Designing a minibinder against an SMI1/KNR4 family protein

A tryptophan near the N terminus marked one end of the binding site on the target, an SMI1/KNR4 family protein from Xanthomonadaceae. The rest of the site mixed hydrophobic loop residues with polar ones, including several glutamates. All structures and outcomes described here were predicted by computation, and none was measured.

Target sequence: MNTWQPITVEELNALIAEQLVDCSADQQEFFERFKVAPYLVPIARLGNTETVFIVAEAGDLVLYYEDVEEGFNISGLSPDGAIATPHCEQWELRHALIHLAVA

Starting binder, 92 residues: GMSEKELLKEARKILKKIGKDKEGIIVGALIFLRERLVEKGIPKAKVRQITKRRAKYVRKQAKKIAKTKDEEEKLKLFLEVLKEMQKEVDKQ

In silico complex, binder last:
Amino acid sequence: MNTWQPITVEELNALIAEQLVDCSADQQEFFERFKVAPYLVPIARLGNTETVFIVAEAGDLVLYYEDVEEGFNISGLSPDGAIATPHCEQWELRHALIHLAVA
Amino acid sequence: GMSEKELLKEARKILKKIGKDKEGIIVGALIFLRERLVEKGIPKAKVRQITKRRAKYVRKQAKKIAKTKDEEEKLKLFLEVLKEMQKEVDKQ
Repeated sequence: MNTWQPITVEELNALIAEQLVDCSADQQEFFERFKVAPYLVPIARLGNTETVFIVAEAGDLVLYYEDVEEGFNISGLSPDGAIATPHCEQWELRHALIHLAVA
Repeated sequence: GMSEKELLKEARKILKKIGKDKEGIIVGALIFLRERLVEKGIPKAKVRQITKRRAKYVRKQAKKIAKTKDEEEKLKLFLEVLKEMQKEVDKQ
């Protein structure tokens, strides 16, 4: 039976490259400074545990891609490495970088 | 597609699992939409496109639902969201 397959790292990297075009030079420099190779962390969804990719880390905050509504989001990590405060923002990368920079 | 009785049952089930905050409502509605599209055989790329497009409506309604204090009114509003998601599925 068909099941949902989450965004792949290849799809996510292509999305980031596409959206970086829309970022200012300062935003691109900020992302370059804080980006990480995408890695999976747990996130709670509807009483289950799923995973999302972290793509940048700044201080205590991580930038992750929420593939349910297809947008970038920001959270801290819990002590066990999971998304601590799941958000459902539909931010494009440029908007998420503004929010990450002022946090 | 799903009947109104089936949608009501699903709405009660989802609201029970996710609590009543904005984020839970958004995730619940969009996962409902995603699952119905996948069941219908819609390709992954198109499912992602559709859910991204409909997320604006869902986010707007979730803000309204989260601010609503009456539990029966919350259910009624969330049912309307699931009806809209089912209409989107039926168009595909």

The binder's second helix supplied mostly nonpolar contacts, with V27, L30 and I31 covering target L46 and V68, while R34 and V38 lay against the tryptophan, W4. Its third helix presented K44, R48, K52 and R59 to the target's glutamates. Each mutant was made from the best binder so far, called the parent, and compared with it.

1. E23L/R34M ranked lower than the parent. On the second helix, binder E23 had rested against target C88, and R34 against target W4, close to the like charge of target R45. Methionine would have removed that repulsion, but the mutant could not be placed reliably on the target, and the cost of each change remained unknown.

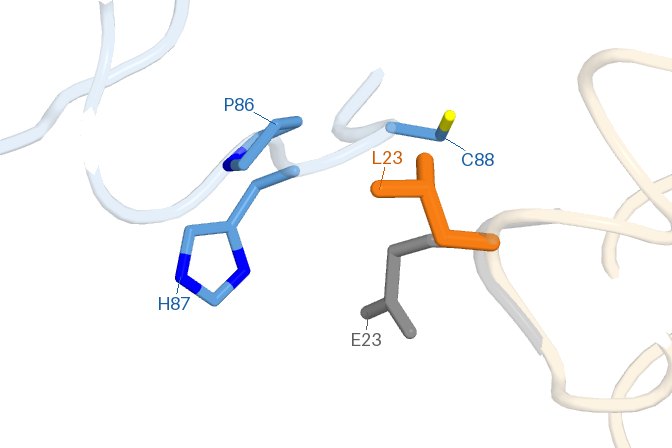
E23L overlaid on the parent's pose, with the old side chain gray, the new one orange, and target P86, H87 and C88 blue. These views use one predicted model apiece and draw its polar contacts as dashes; some don't hold up in repeat predictions, and the text doesn't count them.

2. K44L/R59Q was predicted to bind more weakly. On the third helix, binder K44 had formed a salt bridge with target E11, and R59 with target E69 and E89, and both had hydrogen-bonded to the target backbone. No dependable pose emerged, perhaps because both changes removed positive charge facing an acidic surface.

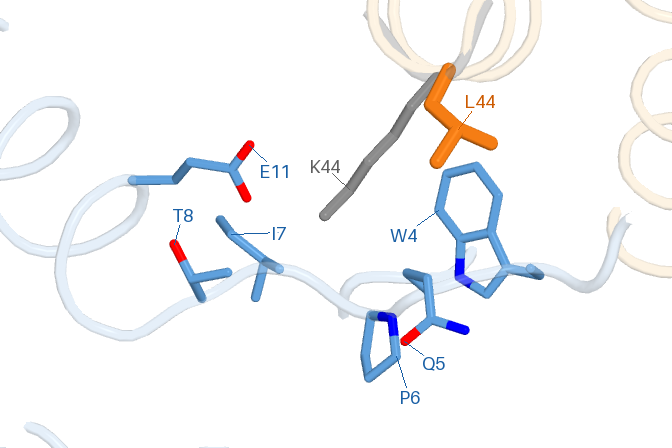
K44L overlaid on the parent's pose near target W4, Q5, P6 and E11.

3. With I18F/K52T, the design ranked lower. Binder I18, in a loop, had touched target L46, while K52 had lain along target E70. Phenylalanine may have fitted poorly, or threonine may have lacked the reach and charge of lysine, but the modelled complex was too uncertain to tell.

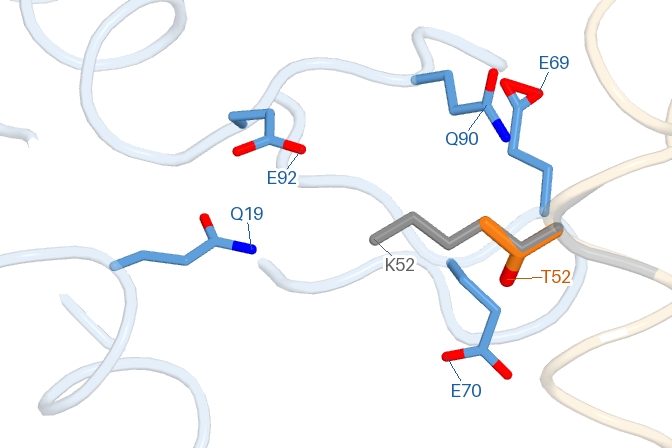
K52T overlaid on the parent's pose near target E69, E70, Q90 and E92.

4. E23Y/K44A was predicted to bind more tightly and became the parent. Where glutamate had touched only target C88, binder Y23 lay across target P86, H87 and C88 and hydrogen-bonded to E66. Binder A44 kept only a contact with target Q5, but binder R48 left its salt bridge with target E70 to take over the lysine's bonds to E11 and the Q5 backbone. Binder R34 gained a salt bridge to target E50, and binder R59 lost its salt bridges. The tyrosine's broader contact plausibly outweighed the losses, although neither change was tested alone.

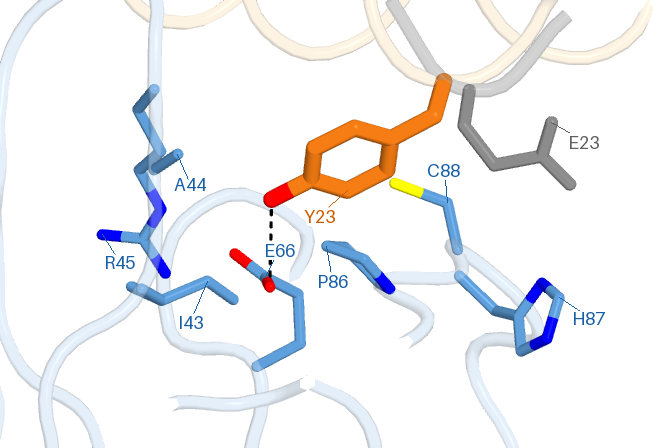
E23Y among target R45, E66, P86, H87 and C88.

5. R48A/A55V ranked far lower than the new parent and had no reliable pose. Alanine could not reproduce the bonds from binder R48 to target E11 and the backbone of Q5 and P6, a loss that may have been especially costly with K44 already gone. Valine also added bulk where binder A55 had met target E69.

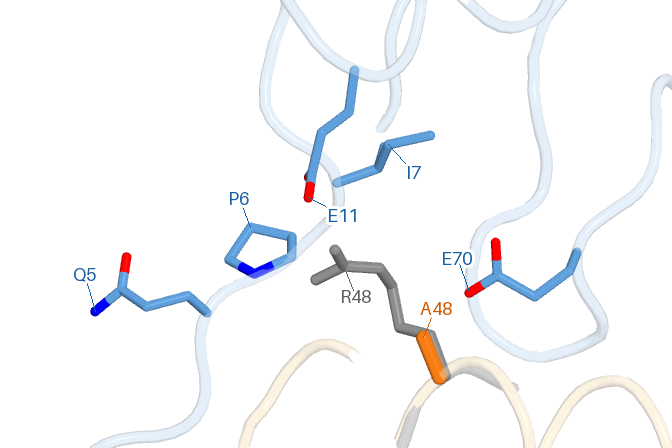
R48A overlaid on the parent's pose near target Q5, P6, E11 and E70.

6. G28L/R34D was predicted to bind much more weakly. Binder G28 had only grazed target L46, and there may have been little room for leucine. Aspartate reversed the charge of binder R34, which had paired with target E50 and leaned on W4. Either change could explain why no clear binding arrangement was found.

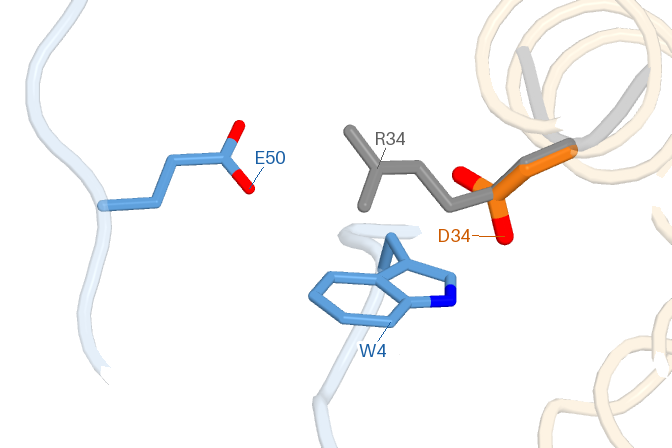
R34D overlaid on the parent's pose beside target W4 and E50.

7. The mutant Y23L/A55L ranked far lower, and its placement was uncertain. Leucine had neither the flat ring that binder Y23 had laid on the target's P86–C88 loop nor a hydroxyl for target E66. The leucine replacing binder A55 would also have put a large nonpolar group beside target E69.

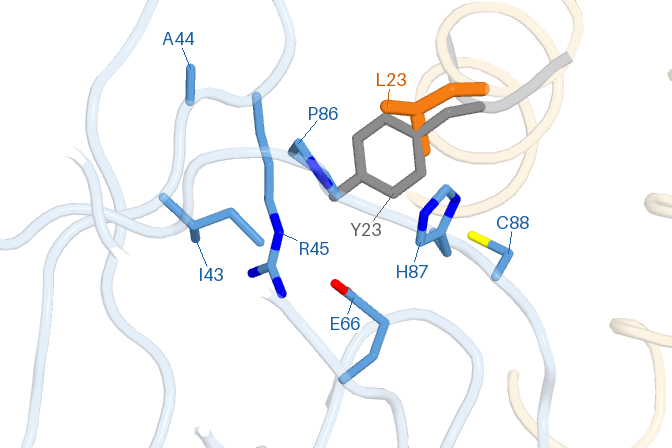
Y23L overlaid on the parent's pose near target E66, P86, H87 and C88.

8. Much weaker binding was predicted for Y23W/R34F, with no trustworthy pose. Tryptophan kept binder position 23 aromatic, but it was larger and lacked the hydroxyl suited to target E66. Phenylalanine might have stacked on target W4, yet could not preserve the salt bridge to target E50. Aromatic character at both positions was evidently not enough.

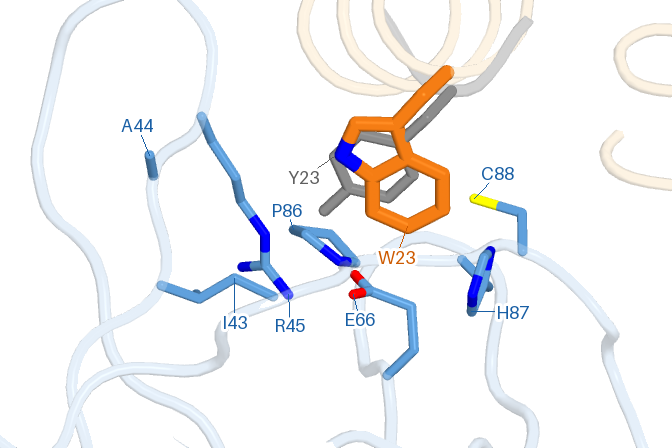
Y23W overlaid on the parent's pose near target R45, E66 and H87.

9. K17Q/R48F ranked far below the parent and could not be positioned with confidence. Binder K17, on the first helix, had made no lasting contact with the target, whereas R48 had bonded to target E11 and the nearby backbone. Phenylalanine could make none of those bonds and was the likelier cause, though an effect of K17Q was not excluded.

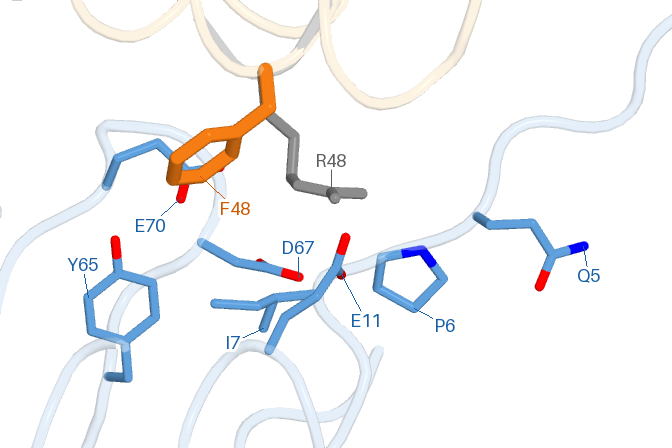
R48F overlaid on the parent's pose near target I7, E11, Y65 and E70.

10. L30R/V47L was predicted to bind far more weakly. Binder L30 had sat against target V68 and E69, and binder V47 against target W4. Arginine might have paired with E69, but no convincing complex appeared. A charge within the hydrophobic patch, or a differently shaped side chain beside the tryptophan, may have disturbed the fit.

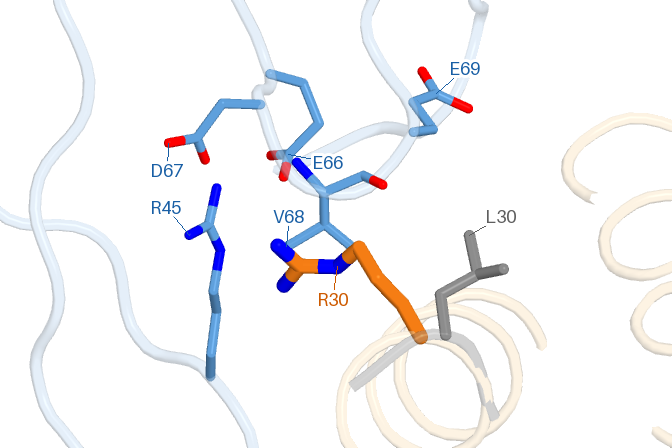
L30R overlaid on the parent's pose near target R45, V68 and E69.

11. For Y23R/I31E, the ranking was much lower and the pose unresolved. Binder I31 had nestled against target R45, L46 and V68, where a glutamate would probably have paid a penalty for shedding water. At binder position 23, arginine complemented the charge of target E66 but replaced a rigid ring with a flexible chain.

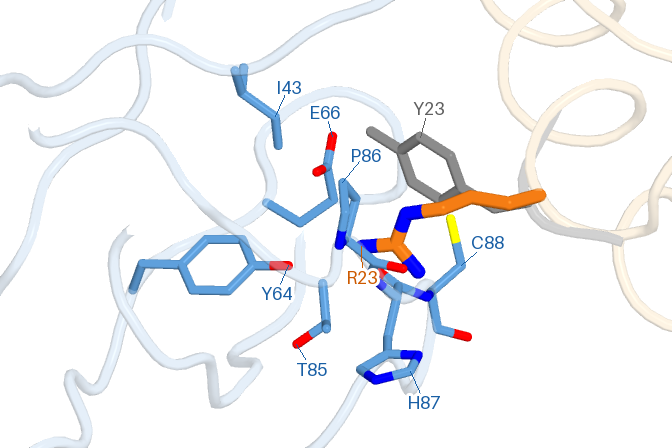
Y23R overlaid on the parent's pose near target Y64, E66, P86 and H87.

12. Y23W/R48L ranked lower, and the binder moved to a different surface. Binder W23 now touched target D26, E29, F30 and V102 and hydrogen-bonded to E29, while binder L48 met target I98. The parent's bonds from these positions to target E66 and E11 were gone, suggesting that one or both original residues had helped specify the site.

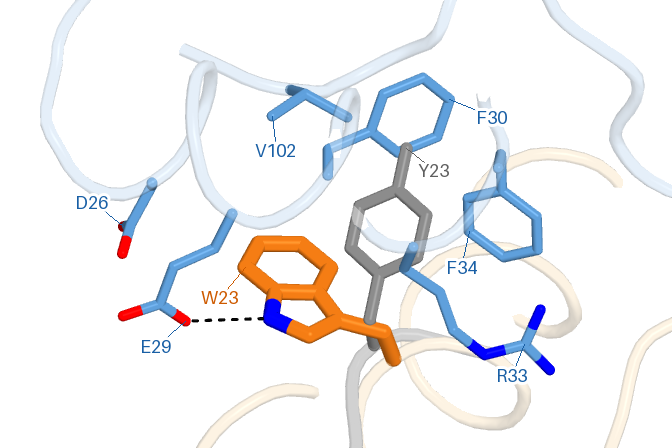
Y23W with the parent overlaid on the new pose, near target D26, E29, F30 and V102.

13. A44K/R59T was predicted to bind far more tightly and became the parent. Where alanine had only touched target Q5, the restored K44 lay against target W4, hydrogen-bonded to the Q5 and P6 backbone and paired with E11. Binder T59 hydrogen-bonded to target Q90, replacing the arginine's bond to the C88 backbone. Elsewhere in the binder, R48 returned from target E11 to its salt bridge with E70, K52 bonded to the E70 backbone, Y23 gained contact with target R45, and R34 lost its pairing with target E50. Giving K44 and R48 separate acidic partners may have helped, but the contributions of the two changes were not separated.

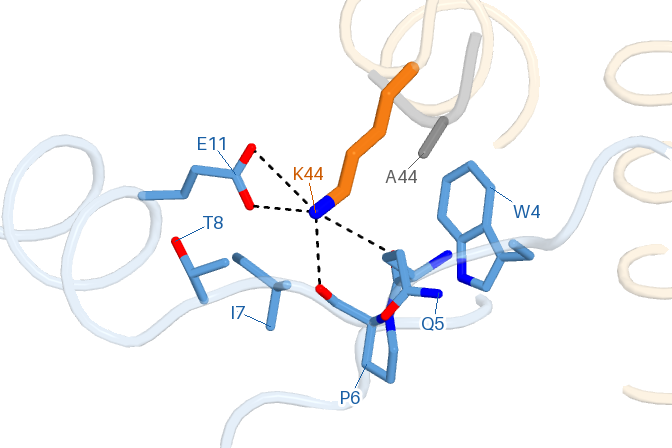
A44K among target W4, Q5, P6 and E11.

14. Y23I/G41N ranked much lower than this parent. Binder Y23 had hydrogen-bonded to target R45 and E66, which an isoleucine side chain could not do. Binder G41 had only brushed target N2, although glycine's flexibility may have mattered to its loop. Without a credible pose, the cause stayed open.

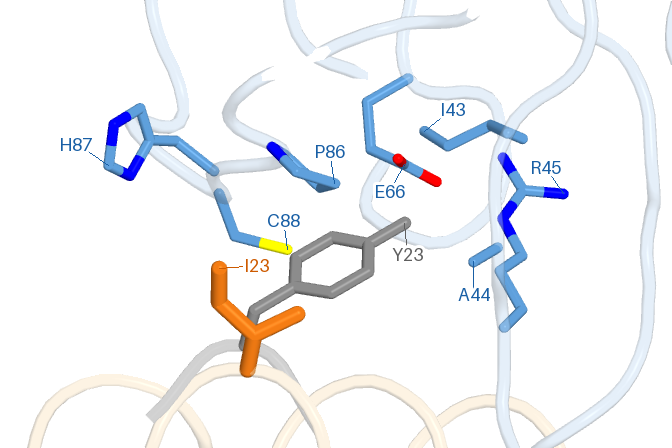
Y23I overlaid on the parent's pose near target R45, E66, P86 and C88.

15. Y23V/K52G was predicted to bind much more weakly and found no well-defined position. Valine was probably too short to cover the surface that binder Y23 had occupied. Glycine removed the side chain through which binder K52 had reached target E92 and the E70 backbone, and may also have loosened the third helix.

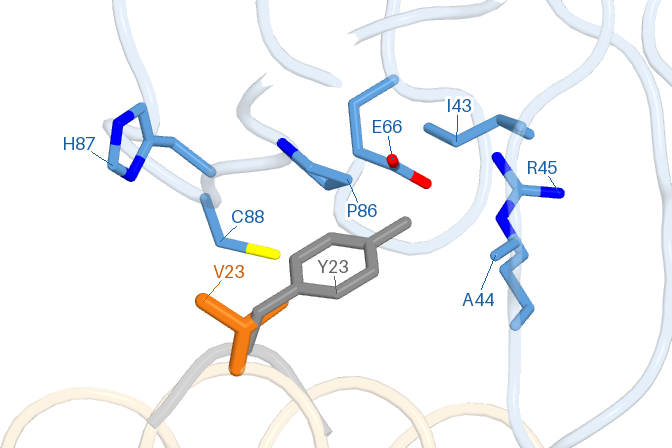
Y23V overlaid on the parent's pose near target R45, E66, H87 and C88.

16. I31V/E39K ranked lower. Binder V31 still touched target L46 and V68, as isoleucine had, and K39 just reached target N2, whereas glutamate had made no persistent contact. Valine may have filled the space less well, but the contacts did not explain the result.

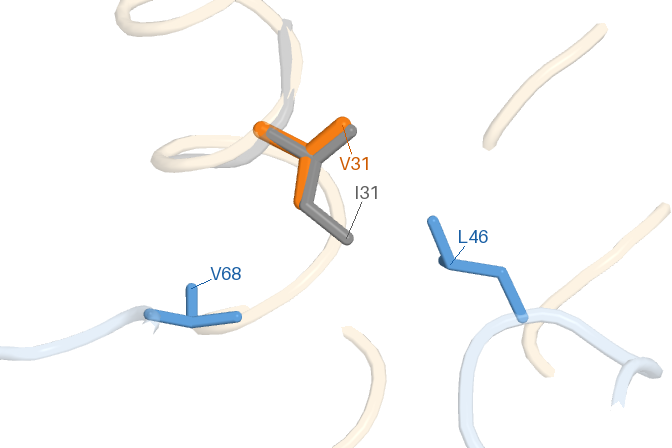
I31V beside target L46 and V68.

The best design was mutant 13, which ranked far higher than the start and had a confidently predicted interface. Because position 44 had returned to lysine, its net changes were E23Y/R59T.

Final binder: GMSEKELLKEARKILKKIGKDKYGIIVGALIFLRERLVEKGIPKAKVRQITKRRAKYVTKQAKKIAKTKDEEEKLKLFLEVLKEMQKEVDKQ

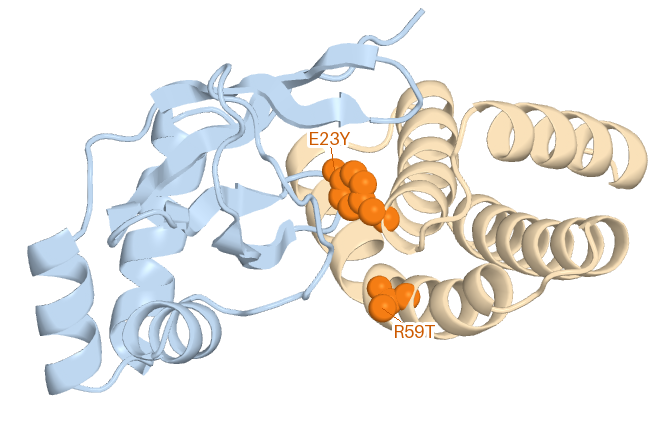
The final complex, with the target pale blue, the binder pale orange and the side chains that differ from the start as orange spheres.

The predictions favored a binder with a hydrophobic face bordered by polar anchors. Aliphatic residues at binder positions 18, 27, 30 and 31 covered target L46 and V68, while binder R34, V38 and V47 gathered around target W4. Tyrosine was preferred at position 23, with its ring on the target's P86–C88 loop and hydrogen bonds to R45 and E66. Long basic side chains at binder positions 44, 48 and 52 matched target E11, E70 and E92, respectively, and a small polar threonine at 59 reached target Q90.

The predictions disfavored designs that replaced binder Y23 with an aliphatic residue, tryptophan or arginine, put charge at 30 or 31, enlarged A55, or removed the basic side chains at 34, 48 or 52. Since every mutant carried two changes, these preferences were inferences, best supported at positions 23 and 48, where varied replacements pointed the same way: keep the tyrosine and keep the arginine.